The binder covers a mostly helical surface on an ANR family transcriptional regulator from Enterobacterales, whose sequence here may represent a single domain. Glutamates and a histidine lie at one end of this surface, a tryptophan and a leucine at the other, and between them small nonpolar side chains mingle with a tyrosine, a lysine and an arginine.

Target sequence: MSNLYYEEANHAVEMERQCHKVAEYAWTRAAQYAKNPKNKAYALGRALLNSKRHSLDERYWLLKLEGQRLHAEQKQKKAIADALQAYLCEEKVS

Starting sequence of the 65-residue minibinder: MSSSEVLARLARSFREALRAAGSSSRAIDRAAVRFFRRATPRQAAVLYEIFREAMRRSDERRDSQ

Predicted structure:
Amino acid sequence: MSNLYYEEANHAVEMERQCHKVAEYAWTRAAQYAKNPKNKAYALGRALLNSKRHSLDERYWLLKLEGQRLHAEQKQKKAIADALQAYLCEEKVS
Amino acid sequence: MSSSEVLARLARSFREALRAAGSSSRAIDRAAVRFFRRATPRQAAVLYEIFREAMRRSDERRDSQ
């Protein structure tokens, strides 16, 4: 059926709005259905574009999460230090 | 709940959702979107490996038919 490519491509376009990684796989599947070389090249190009966009989004989020993680670690270190100091003060009093 | 416990529960839930989606690539994609949209990059890395395996199995079933 000649419409399998267009059905999968339309689905892949929908996935682009929701998740670049899923869209990459959807375009890769669309390319498998493409009988027209231009459609196949287009779908593979879209798959690559979504792969690159996902990688950029992932790098941005990993950098943001690393900053959040470092902040949480400093809070945890302070909490442990405060607890140890309180324990040592209680030991001296008793 | 610890970060590793959250990740383990997320991974189990994802595998269950993918199993429920069956062999339909569109159903697998839609299930994956629900999880990836809410996942941190660290969580998404784990979910991606599970998603890749599910897509590989779906491709194998389609190719054998």
């Amino acid at each position: 059926m000649s419409n399998l490519y267009y059905e999968e491509a339309n689905h892949a376009v929908e996935m682009e709005r929701q998740c670049h990684k899923v869209a990459e796989y959807a375009w890769t599947r669309a390319a498998q259905y493409a009988k027209n070389p231009k459609n196949k090249a287009y779908a593979l190009g879209r798959a690559l574009l979504n792969s690159k966009r996902h990688s950029l989004d992932e790098r941005y989020w990993l950098l943001k999460l690393e900053g959040q993680r470092l902040h949480a670690e400093q809070k945890q270190k302070k909490a442990i230090a405060d607890a140890l100091q309180a324990y040592l003060c209680e030991e001296k009093v008793s | 709940m610890s970060s590793s416990e959250v990740l383990a529960r997320l991974a189990r839930s994802f595998r269950e959702a993918l199993r429920a989606a069956g062999s339909s690539s569109r159903a697998i994609d839609r299930a994956a979107v629900r999880f990836f949209r809410r996942a941190t990059p660290r969580q998404a890395a784990v979910l991606y490996e599970i998603f890749r395996e599910a897509m590989r199995r779906s491709d194998e079933r389609r190719d054998s038919q």

All structures and effects described here are predictions from models, and none has been checked by experiment. Each design is compared with the parent sequence, meaning the best one obtained up to that point.

The substitution R37E, in the binder's second helix, weakens predicted binding. Arg37 only grazes target Gln18, yet with glutamate in its place the binder cannot be positioned reliably. The charge reversal may be responsible, although so marginal a contact explains little.

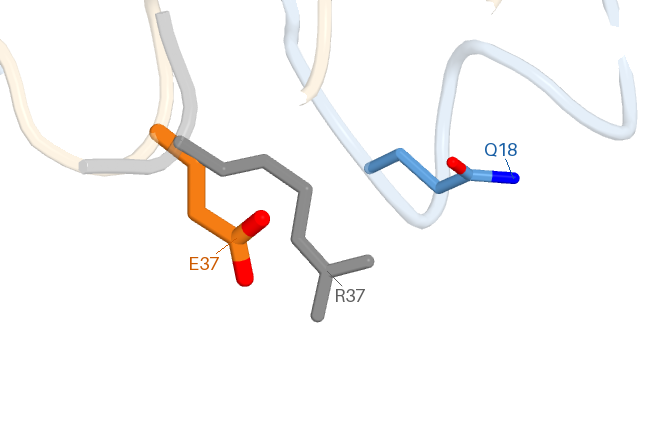
R37E beside target Gln18, with the old side chain in gray, the new one in orange and target residues in blue. Dashes in these pictures mark polar contacts in a single prediction; the text goes by what most predictions agree on, which may be fewer bonds.

A design combining V33L, P41V and M55Y comes out behind in the prediction. In the parent, Val33 rests against target Gln18 and Val22, Pro41 starts the third helix against Trp61 and Leu62, and Met55 meets Arg29. The variant has no dependable binding geometry. Added bulk or the loss of proline's rigidity could be at fault, but the effects cannot be separated.

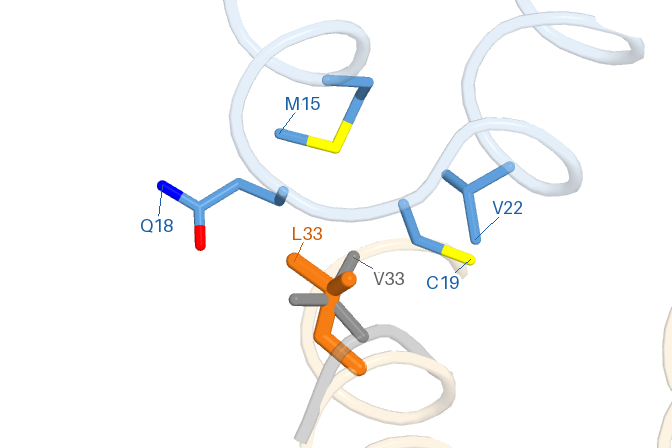
V33L with target Met15, Gln18, Cys19 and Val22.

With F51A, the binder is predicted to bind more weakly. Phe51 projects from the third helix onto target Val22 and Tyr25, and a methyl group cannot cover the same area. The alanine variant finds no well-defined position, which suggests that the ring helps to seat the helix.

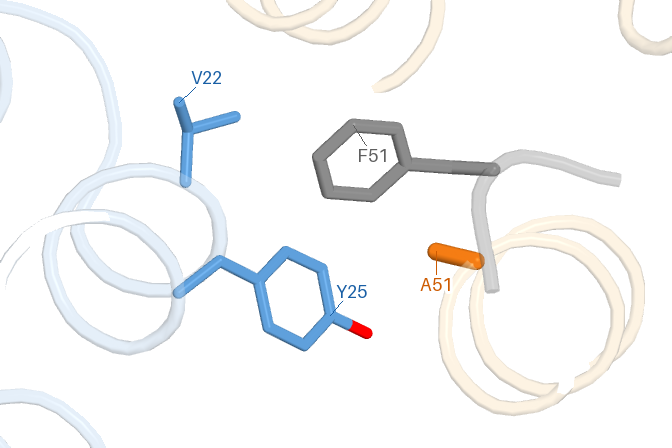
F51A with target Val22 and Tyr25.

Introducing R26Y, F36Y and F51Y together gives a poorer predicted binder. Arg26, in the second helix, forms salt bridges with target Glu7 and Glu8, hydrogen bonds to the Glu7 backbone and lies against His11. Tyrosine lacks its charge. The other substitutions add hydroxyls to rings that meet nonpolar target groups, Phe36 at Cys19 and Val22, and Phe51 at Val22 and Tyr25. Any of these changes could account for the uncertain placement of the variant.

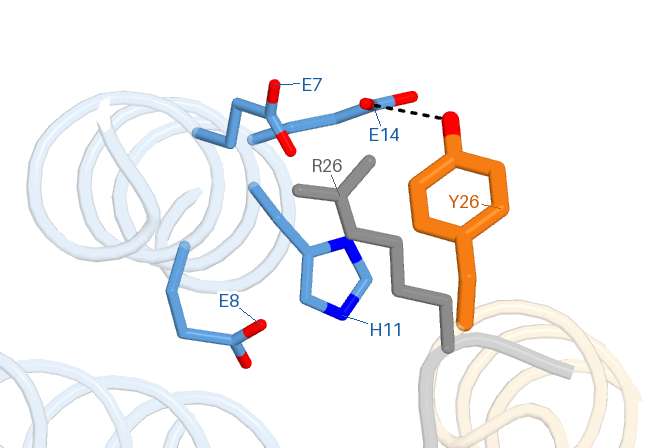
R26Y with target Glu7, Glu8, His11 and Glu14.

The combination of D29P, V33A and F51M underperforms in silico. Asp29 of the parent, though close to the like charge of target Glu8, hydrogen bonds to His11, pairs with Arg29 and touches Val22. Proline offers neither polar interaction and may distort the second helix, while the other substitutions shrink Val33 and remove the Phe51 ring. No reliable complex emerges to distinguish these costs.

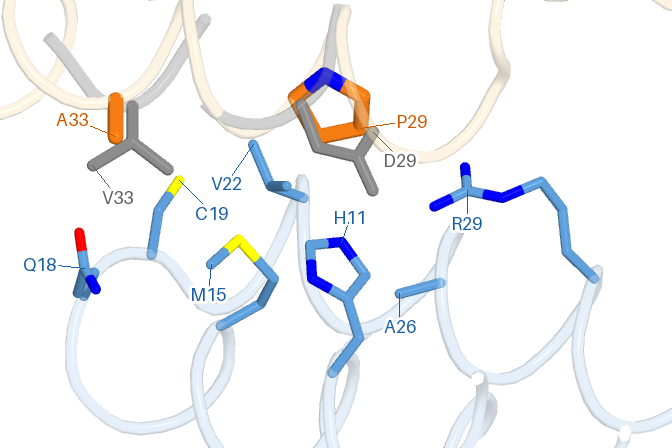
D29P and V33A, superimposed on the parent's pose, with target His11, Met15, Gln18, Cys19, Val22, Ala26 and Arg29.

R37G leaves predicted binding about the same, and the parent sequence is retained. Glycine gives up the faint contact with target Gln18, and elsewhere binder Met55 gains one with Tyr25. Since the arginine appears dispensable, the earlier R37E result probably reflects what glutamate introduces.

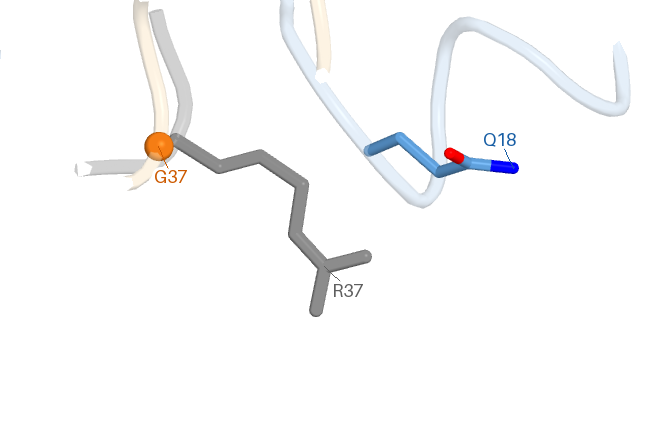
R37G beside target Gln18.

When R26G, P41R and M55R are made together, predicted binding is weaker. Glycine removes the side chain that reaches target Glu7 and Glu8. One new arginine replaces the proline facing hydrophobic Trp61 and Leu62, and the other brings positive charge toward target Arg29. Each is a plausible liability, but the variant's orientation is too uncertain to single one out.

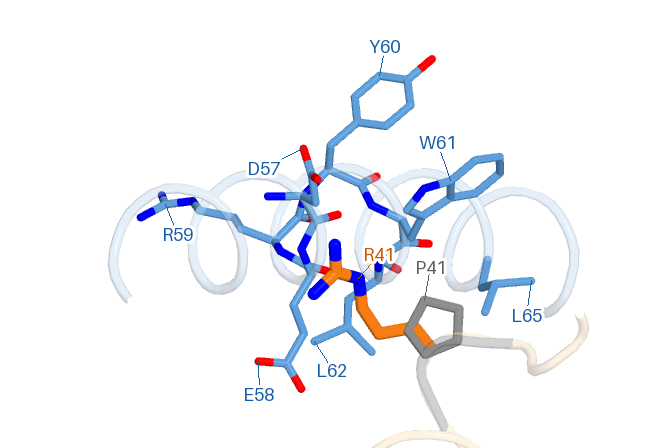
P41R, superimposed on the parent's pose, with target Asp57 through Leu62 and Leu65.

R26L by itself is predicted to bind more weakly. Leucine suits a helix, but it cannot reproduce arginine's salt bridges to target Glu7 and Glu8 or donate a side-chain hydrogen bond. The complex becomes ill defined, suggesting that this end of the surface favors a long, polar side chain.

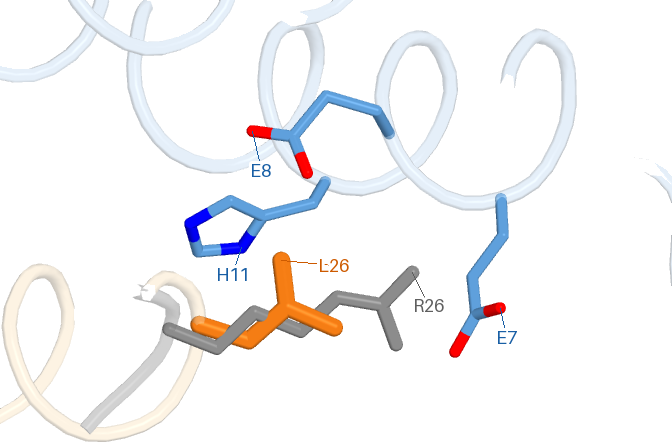
R26L with target Glu7, Glu8 and His11.

The design carrying S25Y, R30N and F51L comes out behind in the prediction. A bulky ring replaces Ser25 beside target Arg29, asparagine replaces an arginine that just brushes His11, and leucine replaces the ring against Val22 and Tyr25. Again the binder has no trustworthy placement. The result is consistent with a preference for Phe51, without isolating it.

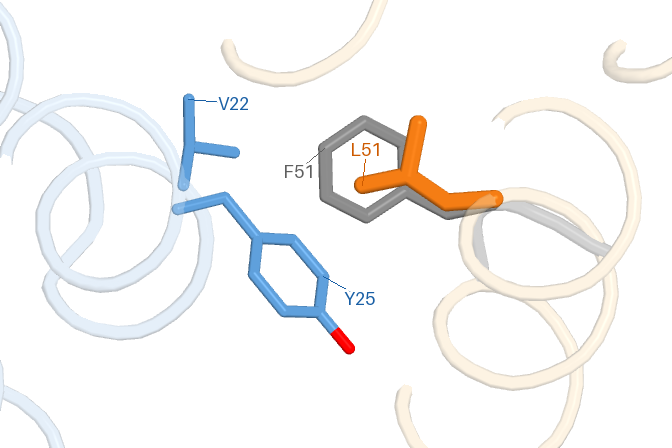
F51L, superimposed on the parent's pose, with target Val22 and Tyr25.

E53R yields a better predicted binder and is carried forward as the new parent sequence. Neither glutamate nor arginine at this third-helix position makes a persistent contact with the target. A change in overall charge or in the binder's internal interactions might contribute, but the interface offers no direct explanation.

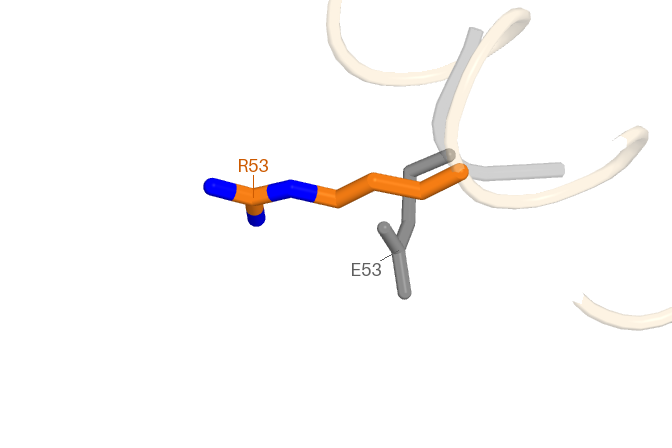
E53R, with no target residue near enough to be drawn.

With I28Y, Y48E and S58Q added, predicted binding is much stronger, and all three enter the parent sequence. Binder positions 28 and 58 make no lasting target contact before or after. In the third helix, Tyr48 lies against target Lys21 and His54, whereas Glu48 forms a salt bridge with Lys21 and both touches and hydrogen bonds to Tyr25. These polar partners plausibly outweigh the nearby negative charge of target Glu24, although Y48E is not tested alone.

The rest of the interface also shifts. Binder Val33 gains target Cys19, Phe36 exchanges Val22 for Lys21, and Thr40 reaches Trp61. Arg26 loses its salt bridge to Glu8 and its packing against Glu7.

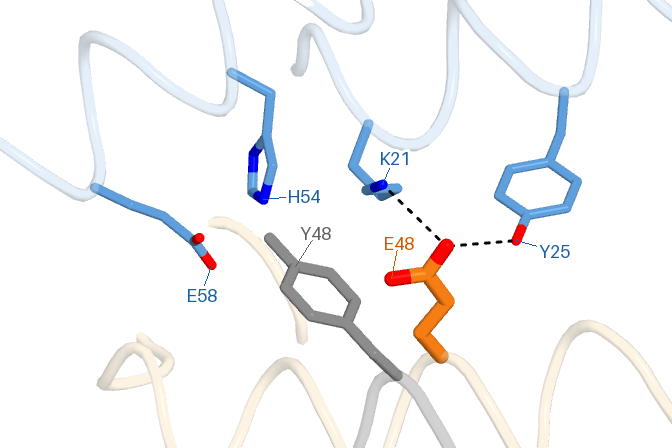
Y48E with target Lys21, Tyr25, His54 and Glu58.

On this background, R26P underperforms in silico. Proline keeps the contact with target His11, now the only steady one for Arg26, so the contacts do not explain the decline. Proline may strain the helix, and it also removes a positive charge from the neighborhood of target Glu7 and Glu8.

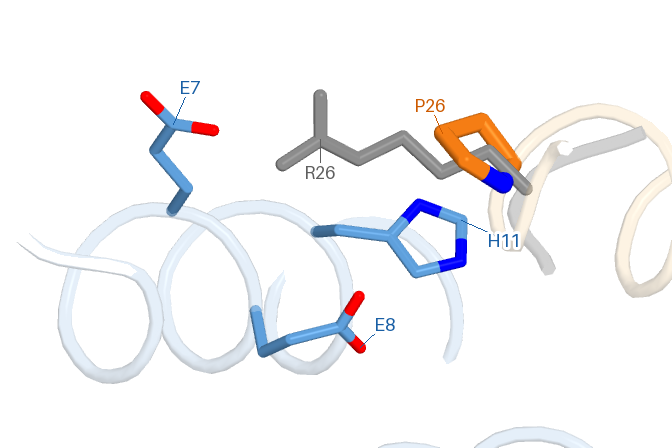
R26P with target Glu7, Glu8 and His11.

Made in the current parent, R26L gives weaker predicted binding. Leucine also touches target His11, but farther away binder Arg52 loses a hydrogen bond to Tyr25, and Glu48 moves away from Glu24. Leucine is a good helix former, so backbone strain alone is unlikely to explain the results at position 26. What all its replacements share is the loss of a long, cationic side chain.

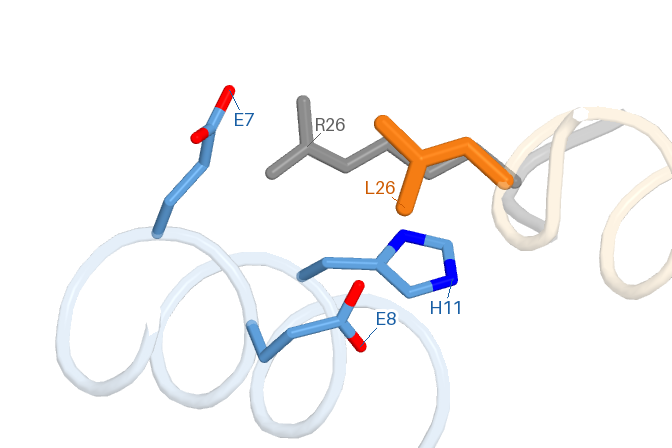
R26L in the updated parent, with target Glu7, Glu8 and His11.

F36E falls far behind in the prediction. Phe36, in the second helix, lies against target Cys19 and Lys21. A glutamate could in principle pair with the lysine, but the variant has no reliable docking position. The likely reason is that the site needs a broad nonpolar face, and a carboxylate is costly to shield from water there.

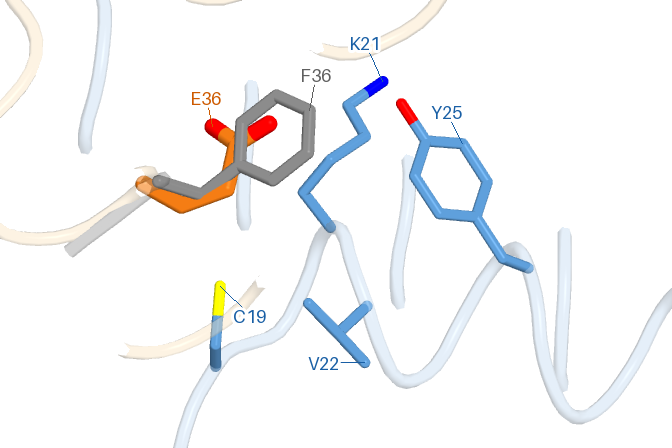
F36E with target Cys19, Lys21, Val22 and Tyr25.

The A54Y design is predicted to bind more tightly and becomes the parent sequence. Like its neighbor Arg53, this third-helix residue has no sustained contact with the target in either form. The ring might support the binder's own fold, but the contacts leave the gain unexplained.

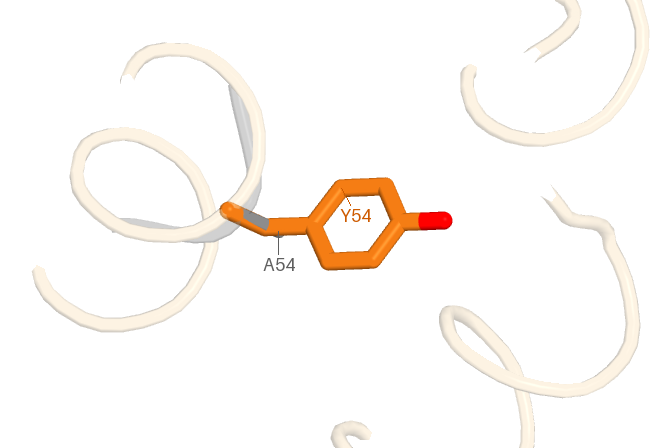
A54Y, with no target residue near enough to be drawn.

D29L produces a much poorer predicted binder. Leucine keeps the contacts with target His11 and Val22, adds Met15 and Ala26, and removes the like charge near Glu8. It gives up, however, the aspartate's hydrogen bond to His11 and salt bridge to Arg29. Nearby binder residues find new polar partners: Ser25 with His11, Arg26 with Glu14 and Tyr28 with Arg29. Meanwhile Ser25 leaves Arg29, Arg26 loses a hydrogen bond that it makes to the Glu7 backbone in this parent, and Phe36 leaves Cys19. Extra nonpolar contact apparently cannot replace the polar interactions that hold the second helix in position.

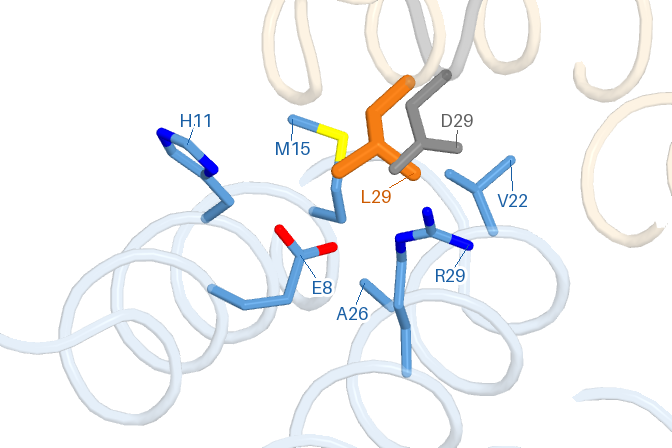
D29L with target Glu8, His11, Met15, Val22, Ala26 and Arg29.

The best design overall carries I28Y, Y48E, E53R, A54Y and S58Q. It far outperforms the starting sequence in silico, and its interface is modelled with confidence.

Final sequence: MSSSEVLARLARSFREALRAAGSSSRAYDRAAVRFFRRATPRQAAVLEEIFRRYMRRQDERRDSQ

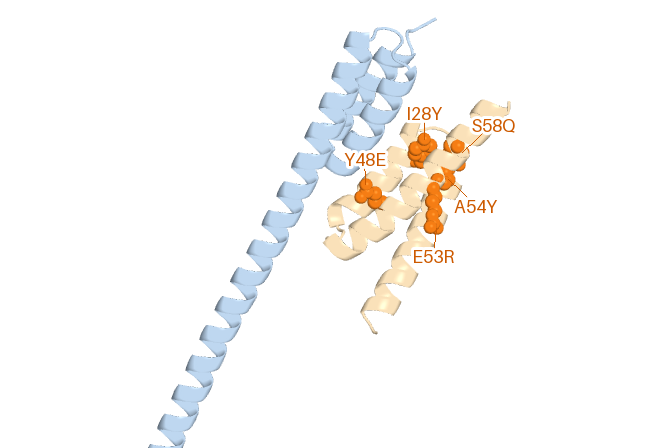
The final complex, with the target in pale blue, the binder in pale orange and side chains that differ from the start as orange spheres.

For this target, the predictions favor polar anchors on either side of an aromatic center. On the binder's second helix, they favor arginine at 26, near target Glu7 and His11, and aspartate at 29, linking His11 and Arg29. Phenylalanines at 36 and 51 cover target Cys19, Lys21 and Tyr25. Glutamate at 48 complements Lys21 and Tyr25, though its support comes from a combined design. Binder Ser25, Val33, Thr40, Pro41, Arg52 and Met55 complete the interface, with their individual preferences unresolved, and Arg53 and Tyr54 improve predicted binding without steady target contact. The predictions argue against leucine at 26 or 29, proline at 26, glutamate at 36 or 37, and trimming Phe51 to alanine.